User: The target is an N-acetyltransferase from Bacilli.

Target sequence: MQIRTIHPTDYLAVDLLIRAAFTPTAFGYGNEAELVEKIRLSKEYIPELELVAVKNQMIVGHGLLSEVSLVHEKDQTIGLVLAPLAISPDTQKQGIGSQLMHELEARAQQLNYPFISILGHPDYYTKFGYVPAEYYLVKAPFDVPTEAFMIKSLTKDGLKKRPGMIQYPSAFNE

Starting minibinder: MKIEDFVEKFAKSEIKSLEDYKKEQNKFFKELLKEGKEEAKEDNYSLDLSGPMFLLMKLMREEKEKRQ

Modelled complex:
């Protein structure tokens, strides 16, 4: 299995994967494929942080980190948000999500981003060292269970003394 | 319950205040997190919730505009 940067020739397969992966979830389809397209056209998009997992010449996973702002009064820190993280229903329980997470984090660290934020299932993300964002006094711009809005510092001081609210790229609101 | 069902519940319900809406939204997500808990542990499914959250916000905004 190979984790690599997306190519435009992958776009159709990724679109189909995202729809297949999110439609049967308890939440239902949340327009995740459309969100990816909007992010790709935005200034927050970082091509090196859109990854695919390939197995037997088929795309079986996809993950995207894009820029997000942590804002407190006059201060702004640019970090990353994970959305989406999609695994093919046909290749579950094979560690594909974990391999995508590890490579995304490694690349984010190499690009000197201080943190990654996630809205997701806490039982999955805690194994990668994510904690509720409230532990750093970091807030989501919406009301969700506090355990679901999570954050990880990518450096020793990435979130030290950096309270505030996450402001998502406009692509998320469209 | 899916996102569309929650929006329809709001459209039919007597939820009259922003605070009551926020409570129902939080409760909705807690229930959905419980339903997906075992799948999340096993690397089974699509694992972030930003799409659903922002789609819900969009649909609720549109529904609120219709009621005006």

Reply: All structures and binding effects here are computed rather than measured, so they may be mistaken.

User: What does F29Y+D48E+F54L do to the binder?

Reply: Predicted binding is far weaker, so the starting design remains the reference. There, Phe29 rests against target Phe27 and Pro145, Asp48 hydrogen-bonds to the target's Leu85 backbone, and Phe54 sits among target Phe142, Tyr168, Phe172 and Asn173. The mutant cannot be placed reliably, leaving the responsible edit unclear.

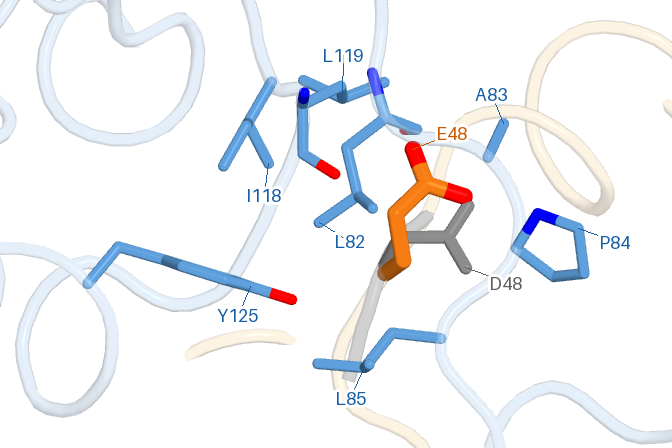
D48E near target Ala83, Pro84 and Leu85, with the old side chain gray, the new one orange and target residues blue. Here and below, any dashes link polar atoms that lie close in one sampled model; a bond that most other predictions lack is treated as absent in the text.

User: What about F29V+K30V?

Reply: Predicted binding is about unchanged, and the reference stays. In helix 2, Val29 trades target Phe27 for Val144, and both valines keep contact with target Pro145. This patch apparently accepts a smaller nonpolar side chain.

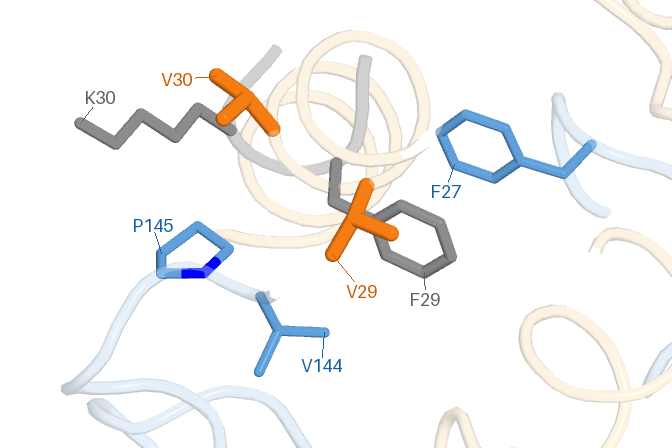
F29V+K30V beside target Phe27, Val144 and Pro145.

User: And D43E+S50T+P52K?

Reply: This mutant is predicted to bind better and becomes the reference. In the binder's loop, Asp43 hydrogen-bonds to the backbone of target Gly95 through Gly97, whereas the longer Glu43 reaches target Ser98 and forms a salt bridge with Lys127. In helix 3, Thr50 adds a methyl group and settles against target Ala83 and Phe172, which serine only grazes. Lys52 replaces proline's contact with target Phe27 with hydrogen bonds to Thr25 and Gly28 and a salt bridge to Glu32. Any of these could contribute.

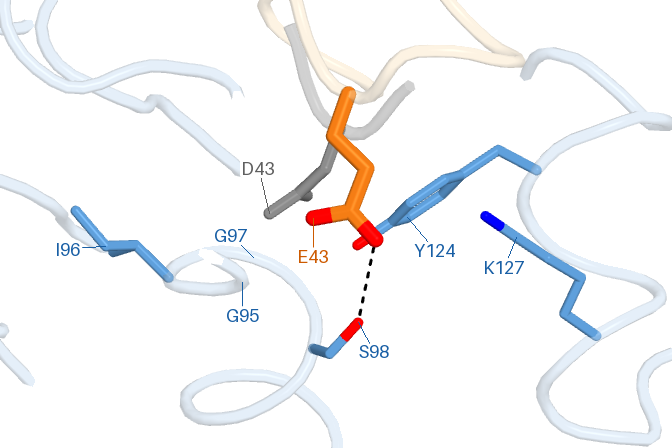
D43E near target Gly95, Ser98, Tyr124 and Lys127.

User: How does F28I+L49K fare?

Reply: The modelled interaction gets much weaker, and both edits are dropped. In the reference, Phe28 touches target Phe27, while loop residue Leu49 lies against target Leu119, Gly120 and His121. Burying a charge there may be costly, but the mutant has no trustworthy bound structure to check.

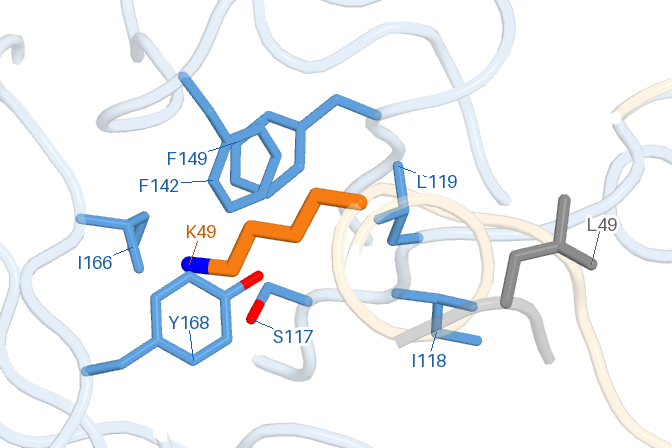
L49K laid onto the reference's pose, near target Leu119, Phe142 and Tyr168.

User: What happens with E31K+L55K?

Reply: The pair is predicted to strengthen binding and is carried forward. Lys31 touches target Phe27, just as glutamate does. Lys55 keeps leucine's contacts with target Gly30 and Asn31 and adds a hydrogen bond to the Tyr29 backbone, so a long chain with a polar tip seems to suit this spot. Elsewhere, binder Lys52 loses its salt bridge but gains a bond to the target's Ala26 backbone. Neither edit can be credited alone.

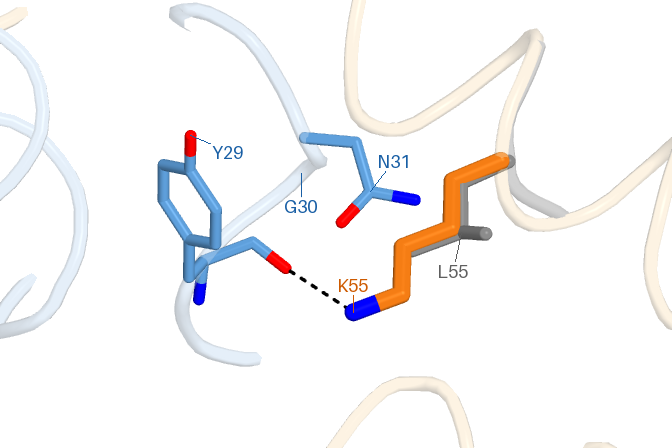
L55K beside target Tyr29, Gly30 and Asn31.

User: And E35R+E42R?

Reply: Predicted binding hardly moves, so the reference stands. In helix 2, Arg35 preserves the contact with target Phe27, while Arg42 leaves target Lys93 and merely brushes Gln92. Neither negative charge appears essential.

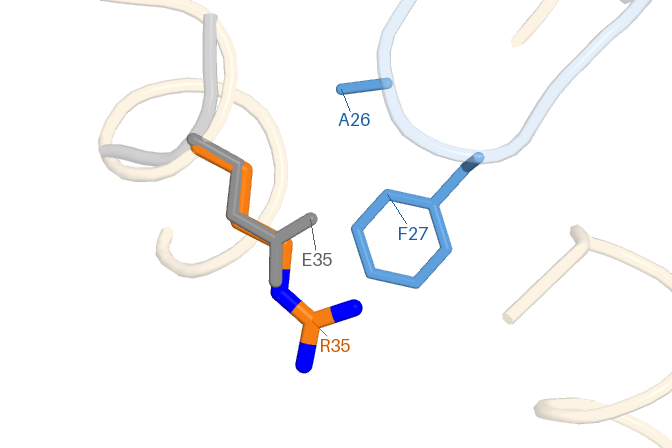
E35R beside target Ala26 and Phe27.

User: What does K55R+M57K do?

Reply: It is predicted to diminish binding and is set aside. Arg55 still meets target Gly30 and Asn31 but loses the bond to Tyr29. Lys57 largely gives up methionine's contact with target Phe142, a ring that probably prefers a nonpolar neighbour. Either loss in helix 3 could matter.

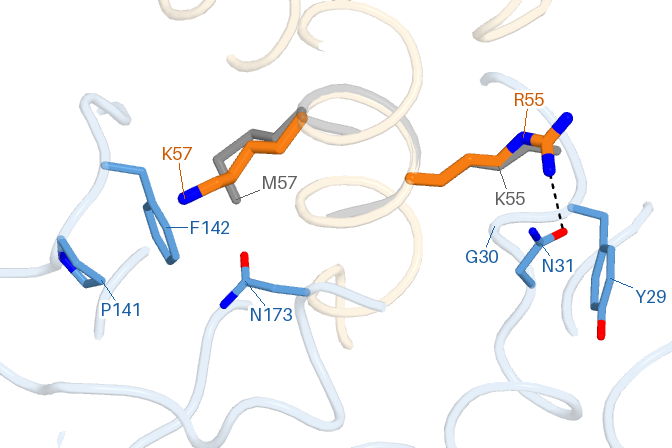
K55R+M57K near target Tyr29, Gly30, Asn31 and Phe142.

User: How about Y45E+K55D+R61I?

Reply: This mutant is predicted to bind far worse, leaving the reference in place. Loop residue Tyr45 covers target Pro24, Thr25 and Pro89, whereas Glu45 turns toward Ile87, Gly97 and Tyr124. Asp55 bonds to target Asn31 instead of Tyr29, and Ile61 loses arginine's bond to the target's Asn173 backbone. The new polar contacts apparently do not compensate.

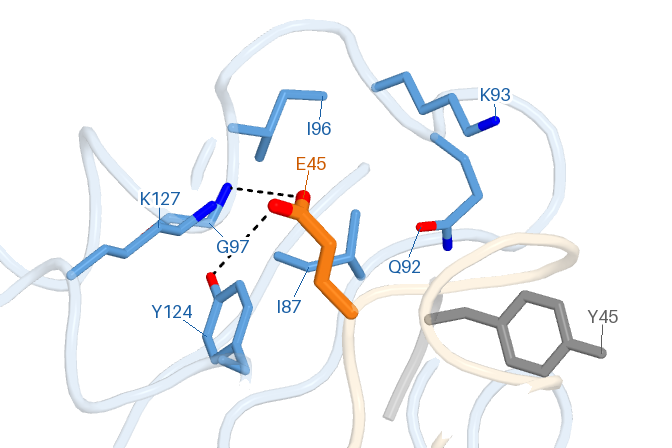
Y45E near target Ile87, Gln92, Gly97 and Tyr124.

User: And K2R+A40S?

Reply: The modelled interaction stays about as strong, and neither edit is kept. Binder residue 2 only skims target Phe27 either way, and Ser40 in helix 2 rests on target His121 much as the similarly small alanine does.

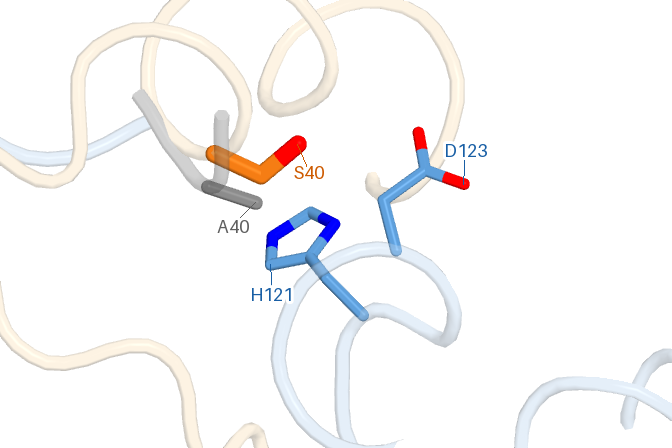
A40S near target His121 and Asp123.

User: What comes of Q25F+F29R?

Reply: Predicted binding is much weaker, so the reference holds. Binder residue 25 has little target contact before or after. Phe29 nestles among target Leu119, Val144, Pro145 and Ala148, but Arg29 leaves them for a salt bridge with Asp143. Vacating that hydrophobic patch is a likely cause, though Q25F may contribute.

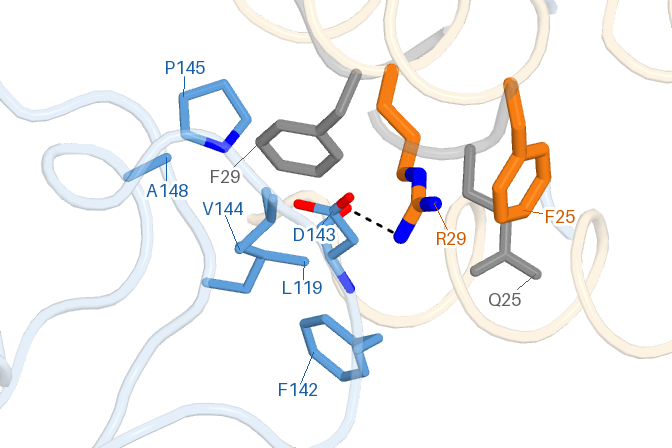
Q25F+F29R near target Leu119, Asp143, Val144 and Pro145.

User: What about E35D+R61S?

Reply: These edits are predicted to weaken binding and are discarded. Asp35 no longer reaches target Phe27, and Ser61 loses the bond to target Asn173. Both side chains may simply be too short.

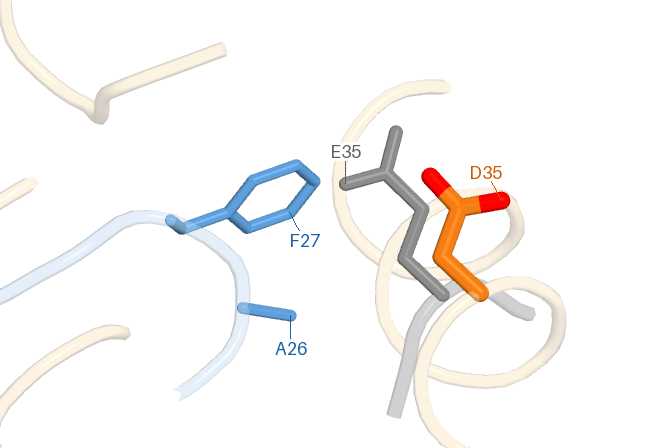
E35D near target Ala26 and Phe27.

User: How does S46G+L49Y fare?

Reply: The modelled interaction gets stronger, making this the reference. Gly46 exchanges serine's contact with target Phe22 for a backbone-to-backbone hydrogen bond with Ala21. Tyr49 retains leucine's backbone bond to target Leu119 and its contacts with Leu119, Gly120 and His121. The ring may fill that space more fully, but the contacts do not show this, and the two loop edits cannot be separated.

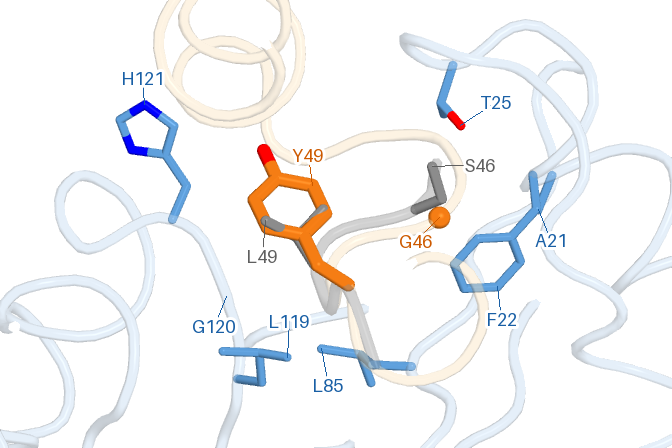
S46G+L49Y near target Ala21, Phe22, Leu119 and His121.

User: And L47F+F54E?

Reply: The pair is predicted to diminish binding sharply and is not kept. Phe47 preserves leucine's loop contacts and adds packing against target Ile87 and Tyr125. Glu54 abandons target Phe142, Tyr168, Phe172 and Asn173 for a salt bridge with Lys38. Losing that aromatic cluster seems the likelier cause, although crowding by Phe47 remains possible.

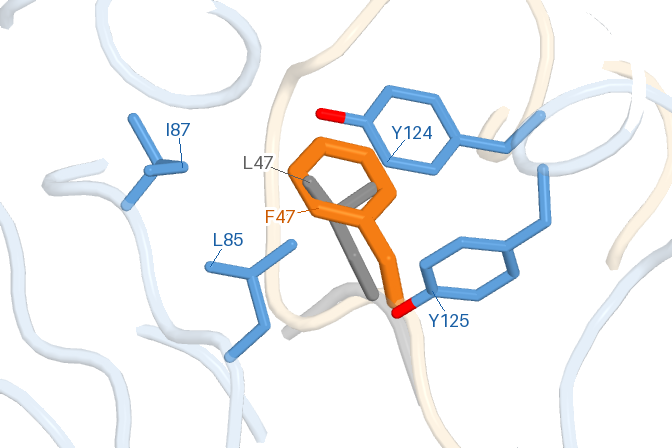
L47F among target Leu85, Ile87, Tyr124 and Tyr125.

User: What does F29M+G46P do?

Reply: Predicted binding is much the same, so the reference stays. Met29 covers the same hydrophobic patch as phenylalanine. Pro46, lacking an amide hydrogen, loses the bond to target Ala21 but leans on Ala21 and Phe22, perhaps an even trade.

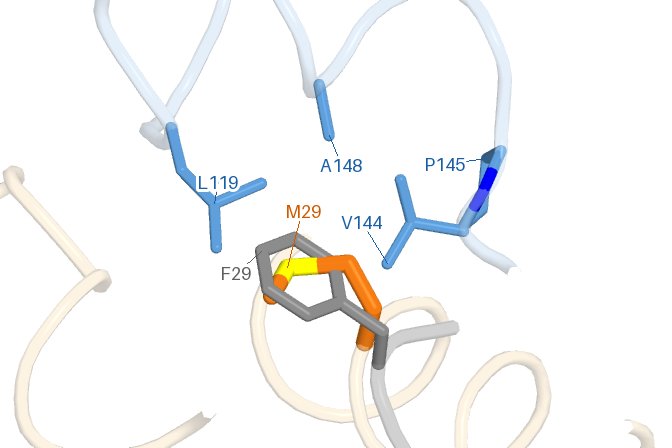
F29M among target Leu119, Val144, Pro145 and Ala148.

User: And Q25F+L33N+K55N?

Reply: The modelled interaction gets far weaker, and the edits are dropped. Phe25 stays at the fringe. In helix 2, Asn33 keeps a backbone bond to target His121 but loses leucine's packing against His121, Pro145, Glu147 and Ala148. Asn55 bonds to target Asn31 rather than Tyr29. Both losses plausibly contribute.

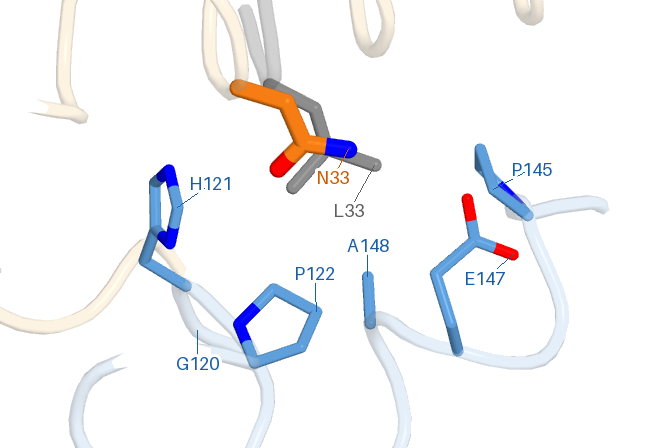
L33N near target His121, Pro145, Glu147 and Ala148.

User: Which design comes out best overall?

Reply: The one carrying E31K+D43E+S46G+L49Y+S50T+P52K+L55K, which is predicted to bind far better than the start.

Its sequence: MKIEDFVEKFAKSEIKSLEDYKKEQNKFFKKLLKEGKEEAKEENYGLDYTGKMFKLMKLMREEKEKRQ

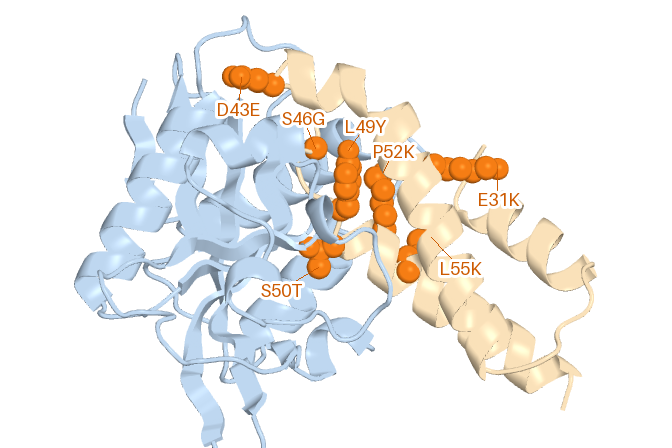
The final complex, with the target pale blue, the binder pale orange and side chains that differ from the start as orange spheres.

User: What does this target want from a binder?

Reply: The predictions favor nonpolar anchors around a hydrogen-bonded loop, though grouped edits make each preference an inference. Binder Phe54 and Met57 cover the aromatic surface around target Phe142. Binder Leu33 and a hydrophobic residue 29, whether phenylalanine, methionine or valine, cover the patch around target Pro145.

In the binder's loop, Tyr45, Gly46, Leu47 and Tyr49 pair with the target's backbone, as does the Asp48 side chain, and position 49 appears to suit a bulky, uncharged residue. Nearby, the predictions favor Thr50 against target Phe172 and polar side chains with reach: Glu43 toward target Lys127, Lys52 toward target Thr25, and Lys55 toward target Tyr29.

They argue against charges at binder positions 29, 49, 54 and 57, a small polar residue at 33, and replacing Lys55 or Arg61. In these models, a new salt bridge does not appear to repay the loss of a hydrophobic anchor.